Interface mutations in an antibody Fv designed against CcmK2

Target, the carboxysome shell protein CcmK2 of Synechocystis sp.: SIAVGMIETRGFPAVVEAADSMVKAARVTLVGYEKIGSGRVTVIVRGDVSEVQASVSAGIEAANRVNGGEVLSTHIIARPHENLEYVLPIRYTEEVEQFRTY

Starting Fv: VH: QVQLVQSGAEVKKPGSSVKVSCKASGYIFSKAFIHWVRQAPGQGLEWMGIISPKLGMPYYNQRFKGRVTITADESTSTAYMELSSLRSEDTAVYYCARLGDVQGPLEYWGQGTLVTVSS VL: DIVMTQTPLSLSVTPGQPASISCRSSQSLLDSKGINLLHWYLQKPGQSPQLLIYKASNRASGVPDRFSGSGSGTDFTLKISRVEAEDVGVYYCMQSLQDPYTFGQGTKLEIK

Structure prediction before any mutation:
Amino acid sequence: SIAVGMIETRGFPAVVEAADSMVKAARVTLVGYEKIGSGRVTVIVRGDVSEVQASVSAGIEAANRVNGGEVLSTHIIARPHENLEYVLPIRYTEEVEQFRTY
Amino acid sequence: QVQLVQSGAEVKKPGSSVKVSCKASGYIFSKAFIHWVRQAPGQGLEWMGIISPKLGMPYYNQRFKGRVTITADESTSTAYMELSSLRSEDTAVYYCARLGDVQGPLEYWGQGTLVTVSS
Amino acid sequence: DIVMTQTPLSLSVTPGQPASISCRSSQSLLDSKGINLLHWYLQKPGQSPQLLIYKASNRASGVPDRFSGSGSGTDFTLKISRVEAEDVGVYYCMQSLQDPYTFGQGTKLEIK
Repeated sequence: SIAVGMIETRGFPAVVEAADSMVKAARVTLVGYEKIGSGRVTVIVRGDVSEVQASVSAGIEAANRVNGGEVLSTHIIARPHENLEYVLPIRYTEEVEQFRTY
Repeated sequence: QVQLVQSGAEVKKPGSSVKVSCKASGYIFSKAFIHWVRQAPGQGLEWMGIISPKLGMPYYNQRFKGRVTITADESTSTAYMELSSLRSEDTAVYYCARLGDVQGPLEYWGQGTLVTVSS
Repeated sequence: DIVMTQTPLSLSVTPGQPASISCRSSQSLLDSKGINLLHWYLQKPGQSPQLLIYKASNRASGVPDRFSGSGSGTDFTLKISRVEAEDVGVYYCMQSLQDPYTFGQGTKLEIK
């Protein structure tokens, strides 16, 4: 459950479509999203590394089908350094529980 | 047909909060994003944020980050926008709006909710 | 953020005469599929905004054919071939290419 998967898209609608597919395709938890700037948004999931890999693959396909949307980058971190939580919103927190209704 | 019906006008004091509702009908609520847009008297339109009702996942215009909370209740097909720490500059008509298709135009608009902030 | 600049900010038009409104964006509004994500709205006095033109040139349902949109990339134009009394209000362009969605300042159209 420690792996991190990230998909960065142009625009929020594309990242939402990515996130929806990611959580449906594999046993991952949507832990957050981050605006990088200039209309780029990154969605972040966590889970076992194999689940995260399947999740990211599905998310890429979903994001690329969105009008005006575009996958800009993806990244999988199998064993993230503990300090990563201070840079990115990747903690399992009370805020993340708000998204579980999906 | 798609319809967005908002809660009624409110008068608020500076420093307080307001929560505006937007009840949707005529479509499957979870299948479309809800946007919030405001308009100060005599001024133009300002986009405040968006929510995916399916994921409960909001995204805010950075100008309002920290003061705005957008939520959705799928069981009642209602979206909410809450603005805290109100200032007189927040006096505006607040609209909810829905896309006609993904990342298209804001085709369907609520009737607007006037929020007046005065001492 | 994508800055949307409208000109003019105000128009006073004799009924039956044409009107033209320009919208310029600070960056291209073409998506990866070559679609311009630029839209035009009319806000009549006391009403919510209503969609006129979407994706630069497509008229929304129920919009008279005297309204037309053109342009691509960063420069867009809304034209009204013959202004009528019911066209009074404020016209806005909006981009939906990326968040935050942004509007032009508005162009107020009046009948003289």

The site combines a helical face (Phe12, Pro13, Val16, Ala19, Asp20, Lys24), strand residues including Tyr33, Lys35 and Val41, and loops around Gly39 and Asn67. Antibody residues carry H: for the heavy chain or L: for the light chain, and target residues have no prefix. Numbering is sequential along each chain. All structures and all effects on binding are computed, not measured. Each mutant is compared with the baseline, the best design so far.

Here H:K54Y and H:L55I, both in CDR-H2, are examined. H:Lys54 forms a salt bridge with Asp20 while lying near the like-charged Lys24, and H:Leu55 rests against Val16 and Asp20. Predicted binding is greatly diminished. No reliable binding geometry emerges, but tyrosine cannot keep the salt bridge, and beta-branched isoleucine may fit the loop poorly.

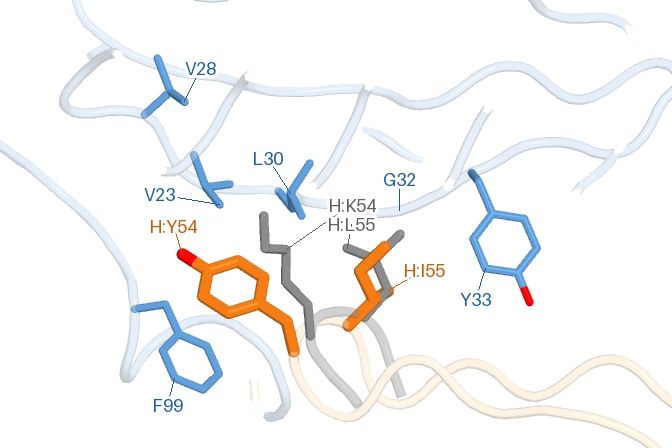
H:K54Y and H:L55I with Val23, Leu30 and Tyr33, the old binder overlaid on the new pose (old side chains gray, new orange, target residues blue). Only one of the repeated predictions is pictured each time, with dashes for its possible hydrogen bonds; the discussion ignores those that don't recur across predictions.

H:L55M and H:M57L exchange the leucine on Val16 and Asp20 with the methionine on Phe12 and Tyr33. The prediction is slightly enhanced binding, and both mutations enter the baseline. H:Met55 additionally reaches Ala19, while H:Leu57 keeps only Tyr33. The longer, flexible methionine may follow the helix surface better at H:55.

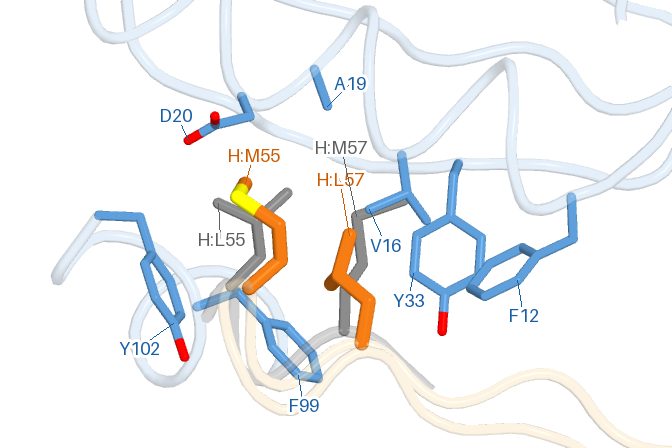
H:L55M and H:M57L with Phe12, Val16, Ala19, Asp20 and Tyr33.

H:Y59H replaces a tyrosine lying against Phe12, Lys35 and Val41, and L:K55A removes a CDR-L2 lysine that only grazes Asn67. Modelled binding trails that of the baseline. The mutant cannot be placed with confidence, although the tyrosine's broader contacts make its replacement by a smaller, more polar ring the likelier cause.

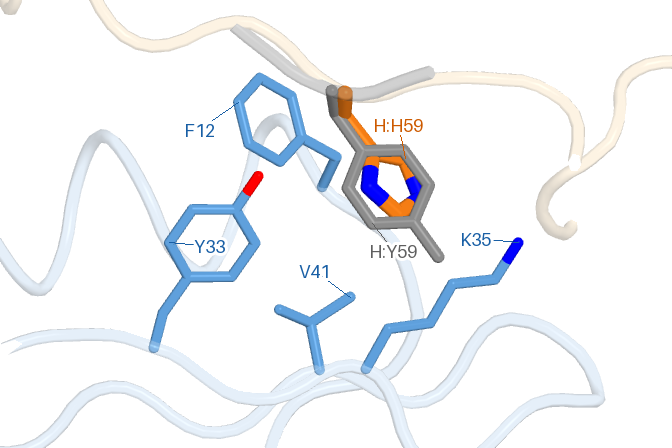
H:Y59H with Phe12, Tyr33, Lys35 and Val41.

H:M55L shortens the side chain on Val16, Ala19 and Asp20, while L:D99E lengthens a CDR-L3 aspartate hydrogen-bonded to the Phe12 backbone. Carrying both, the modelled complex appears about as stable as the baseline, which is retained. H:Leu55 loses Ala19, whereas L:Glu99 keeps the hydrogen bond and settles against Gly11 and Phe12. A loss and a gain may cancel.

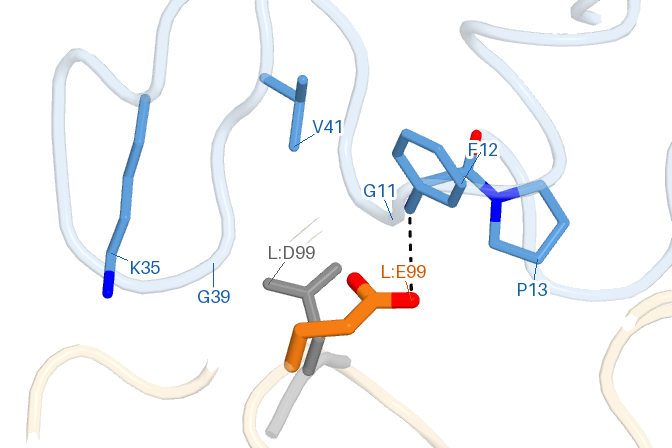
L:D99E with Gly11, Phe12, Pro13 and Gly39.

Here H:F33Q and H:L57M are examined. H:Phe33, in CDR-H1, covers Phe12, Pro13 and Val16, and H:Leu57 touches Tyr33. Predicted binding is sharply diminished, and no dependable pose results. Since the starting design accommodates H:Met57, suspicion falls on placing polar glutamine over a nonpolar patch.

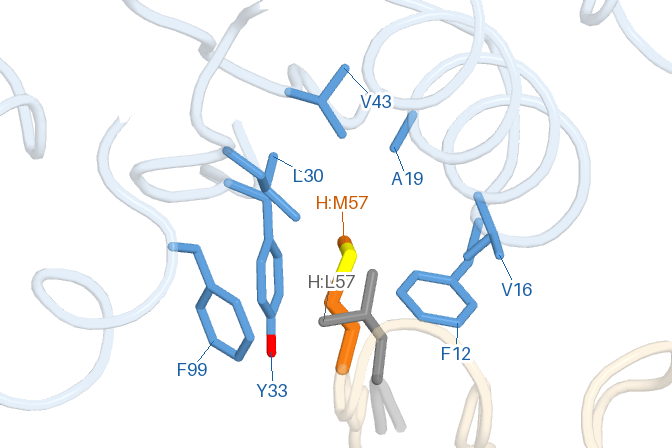
H:L57M with Phe12, Val16, Ala19 and Tyr33.

L:D31N and L:D99Y replace aspartates that hydrogen-bond to the target backbone, at Gly68 from CDR-L1 and at Phe12 from CDR-L3. The prediction is much reduced binding, with the new contacts uncertain. Carboxylates are good partners for backbone amides, so neutral asparagine may be a weaker substitute, and tyrosine may be too bulky.

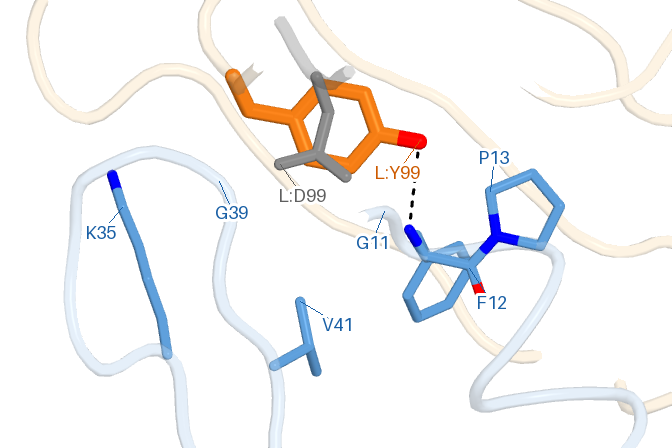
L:D99Y with Gly11, Phe12, Pro13 and Gly39.

H:P58E alters a proline whose backbone hydrogen-bonds to Tyr33, and L:D99E extends the aspartate bonded to the Phe12 backbone. Computed binding surpasses that of the baseline, and both are carried forward. Those bonds persist, and L:Glu99 adds contact with Gly11 and Phe12 and a main-chain hydrogen bond to Gly39. H:Tyr59 also bonds to the Gly39 backbone, although L:Gln98 loses its bond to Arg10. Closer engagement of the Gly39 loop may explain the gain, but either mutation could contribute.

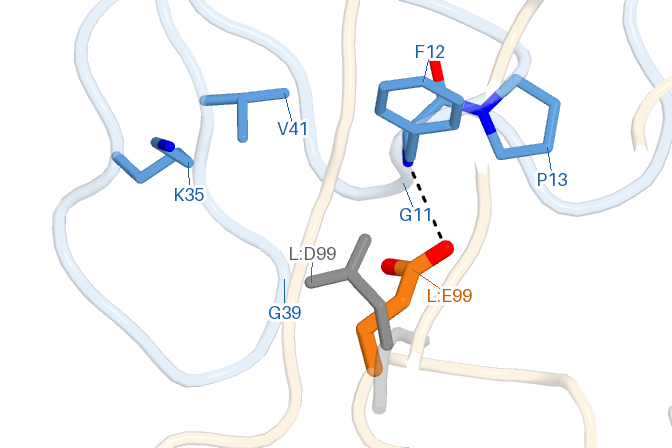
L:D99E with Gly11, Phe12, Gly39 and Val41.

H:E58S changes the glutamate backbone-bonded to Tyr33, and L:E99D shortens the one meeting Gly11, Phe12 and Gly39. With these mutations, the modelled complex appears less stable than the baseline. Both positions keep their hydrogen bonds, but L:Asp99 no longer nestles against Phe12, and H:Tyr59 leaves Gly39. New bonds elsewhere, including one from H:Tyr59 to Lys35, apparently do not compensate.

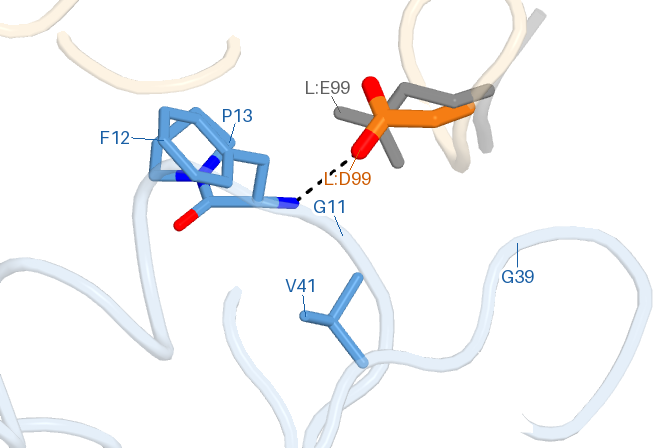
L:E99D with Gly11, Phe12, Pro13 and Gly39.

Here H:Y59T and L:D31Y are examined. H:Tyr59 spans Phe12, Lys35, Gly39 and Val41, and L:Asp31 bonds to the Gly68 backbone. Predicted binding is diminished. H:Thr59 reaches only Phe12, whereas L:Tyr31 retains the Gly68 bond and adds one to Asn67. The loss therefore probably arises at H:59, where threonine is too short to bridge helix and strands.

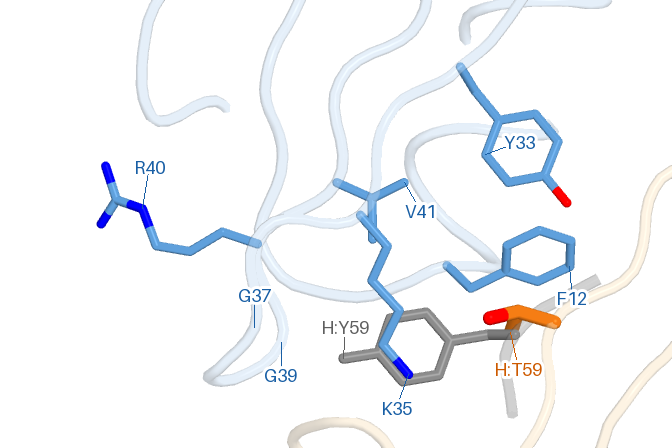
H:Y59T with Phe12, Lys35, Gly39 and Val41.

H:M55L and L:E99D shorten both the methionine on Val16, Ala19 and Asp20 and the glutamate at Gly11, Phe12 and Gly39. The prediction is greatly reduced binding. H:Leu55 loses Asp20, L:Asp99 keeps only its bond to the Phe12 backbone, and H:Tyr59 again parts from Gly39. Reduced reach at separate parts of the site may loosen the whole interface.

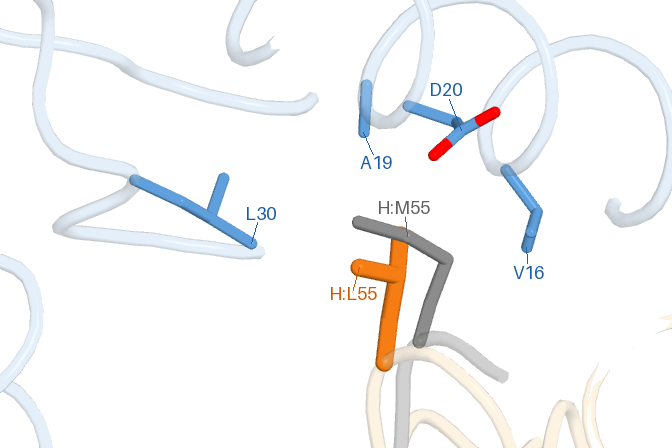
H:M55L with Val16, Ala19, Asp20 and Leu30.

H:L57Y enlarges a leucine that now sits among Phe12, Val16 and Tyr33, and L:K55N replaces the lysine at the fringe of Asn67. Expected binding falls far behind that of the baseline. Without a trustworthy pose the cause stays open, but a rigid aromatic ring may crowd the hollow around H:57.

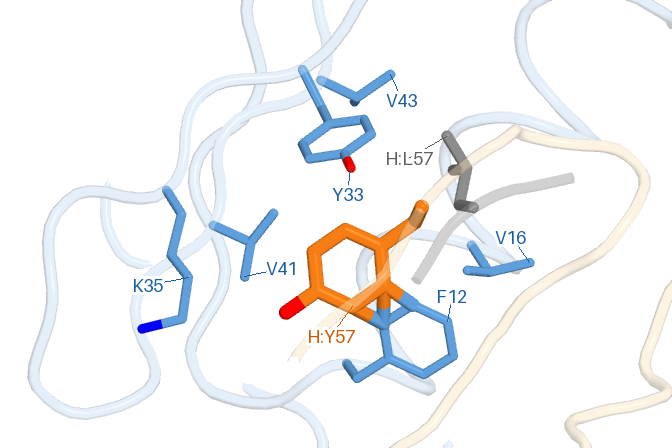
H:L57Y with Phe12, Val16, Tyr33 and Val43.

H:K54R changes the lysine paired with Asp20, and L:E99Y the glutamate engaging Gly11, Phe12 and Gly39. Carrying both, the modelled complex appears far less stable than the baseline, and its geometry is unresolved. Arginine conserves the charge, so L:Tyr99, also present in an earlier large loss, is the stronger suspect.

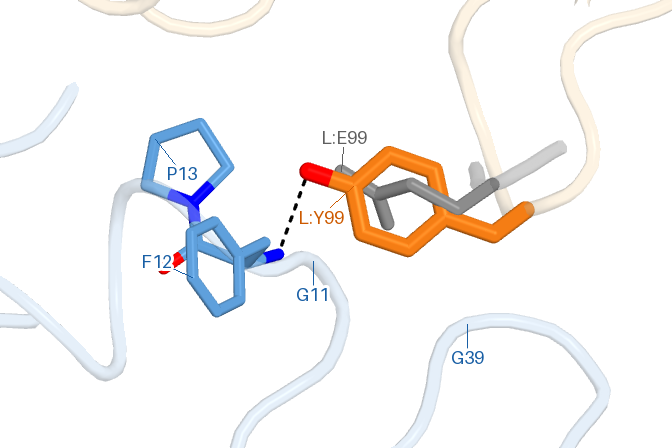
L:E99Y with Gly11, Phe12, Pro13 and Gly39.

Here H:F33N and H:L57M are examined. The phenylalanine lies over Phe12, Pro13 and Val16, and the leucine meets Phe12, Val16 and Tyr33. Predicted binding is severely diminished. H:Met57 preserves the leucine's contacts, but H:Asn33 merely brushes Phe12 and Pro13, and L:Asp31 loses its Gly68 bond. As with glutamine, a polar amide seems unable to replace the ring on this hydrophobic patch.

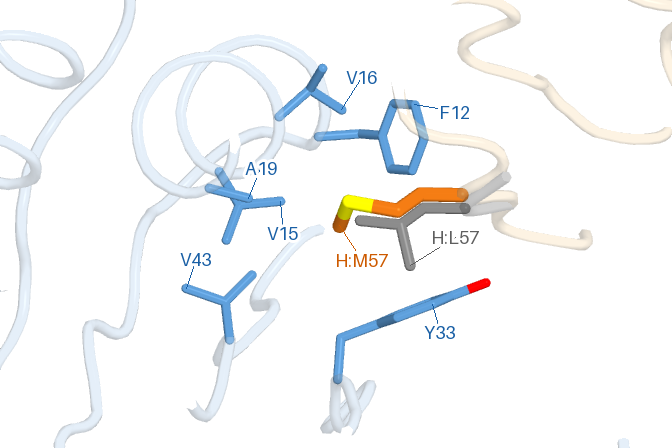
H:L57M with Phe12, Val15, Val16 and Tyr33.

H:L57M, at the leucine touching Phe12, Val16 and Tyr33, is now paired with H:Q103L, at a CDR-H3 glutamine resting on Asn67. The prediction is enhanced binding, and both join the baseline. Each new side chain keeps the same partners, while H:Glu58 gains hydrogen bonds to Tyr33 and, through its backbone, Lys35. L:Glu99 also fits against Gly39. Better seating of CDR-H2 along the strand is plausible, but the contacts do not reveal which mutation is responsible.

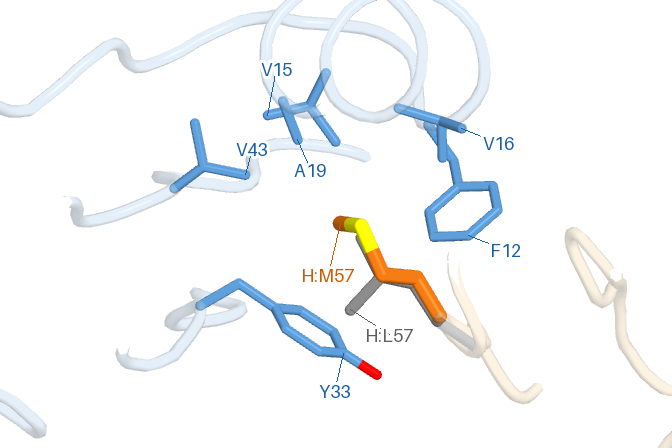
H:L57M with Phe12, Val16, Tyr33 and Val43.

H:M55L and H:L103Q restore the starting residues in place of the methionine on Val16, Ala19 and Asp20 and the leucine on Asn67. Computed binding trails that of the baseline. H:Leu55 holds only Val16, while H:Gln103 touches Val66 and bonds through its backbone to Asn67. Poorer coverage of the helix is a likely cause, though H:103 may share in it.

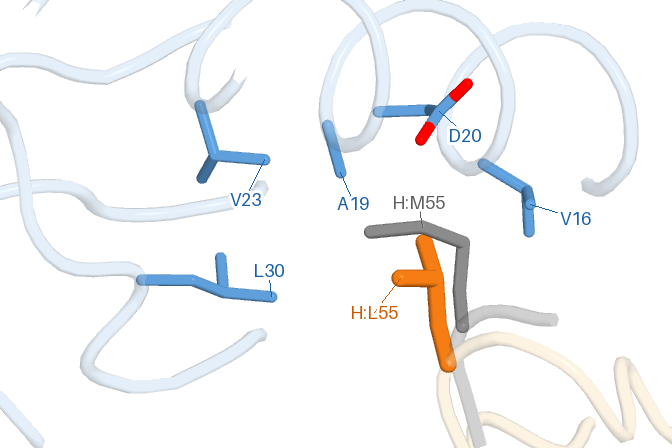
H:M55L with Val16, Ala19, Asp20 and Val23.

H:L99S alters a CDR-H3 leucine with no persistent target contact, and L:E99D trims the glutamate lying against Gly11, Phe12 and Gly39. With both, the modelled complex appears much less stable than the baseline, and no contacts can be assigned reliably. The shorter acid probably contributes, and H:Leu99 may support the antibody's own loop structure.

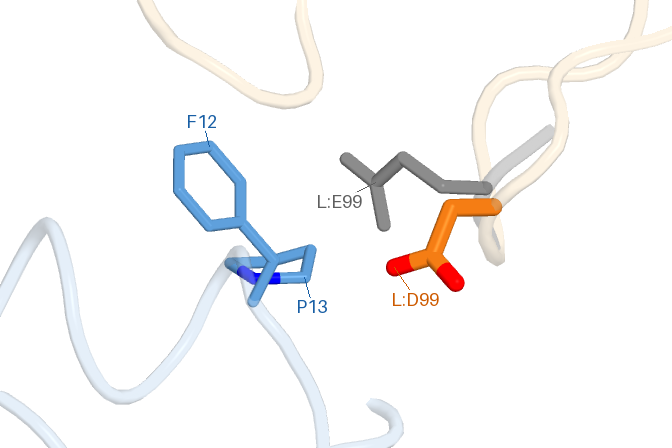
L:E99D with Phe12 and Pro13, the old binder overlaid on the new pose.

The best design carries H:L55M, H:P58E, H:Q103L and L:D99E, with H:57 back at its original methionine. It is predicted to bind far better than the starting Fv, with moderate confidence in the modelled interface.

Final Fv: VH: QVQLVQSGAEVKKPGSSVKVSCKASGYIFSKAFIHWVRQAPGQGLEWMGIISPKMGMEYYNQRFKGRVTITADESTSTAYMELSSLRSEDTAVYYCARLGDVLGPLEYWGQGTLVTVSS VL: DIVMTQTPLSLSVTPGQPASISCRSSQSLLDSKGINLLHWYLQKPGQSPQLLIYKASNRASGVPDRFSGSGSGTDFTLKISRVEAEDVGVYYCMQSLQEPYTFGQGTKLEIK

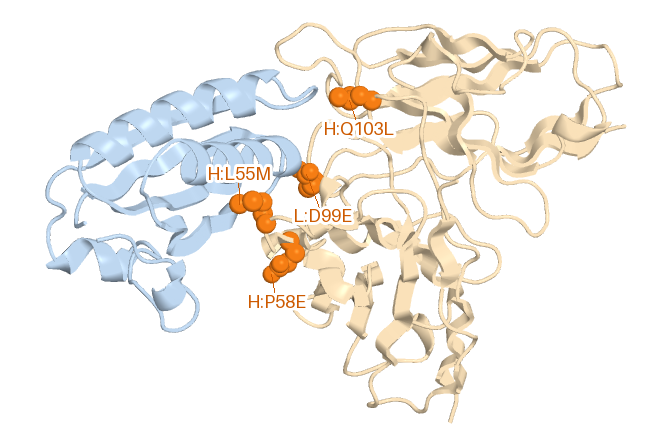
The whole final complex, with the target pale blue, the binder pale orange and side chains that differ from the start as orange spheres.

Because the mutations come in pairs, preferences at single positions are inferences. The predictions favor hydrophobic cover for the helix from Phe12 to Ala19: phenylalanine at H:33, methionine at H:55, and methionine or leucine at H:57. They favor tyrosine at H:59, long enough to link Phe12 with Lys35, Gly39 and Val41, and glutamate at L:99, which combines a bond to the Phe12 backbone with close packing. Around this core, the best model has H:Lys54 paired with Asp20, H:Glu58 bonded to Tyr33 and Lys35, L:Asp31 bonded to Gly68, and H:Leu103 against Asn67.

The predictions disfavor polar amides at H:33, smaller residues at H:59, tyrosine at H:57 or L:99, and shortening H:55 or L:99. They also suggest caution in replacing H:Lys54 or H:Leu99, even though the latter has no lasting contact with the target.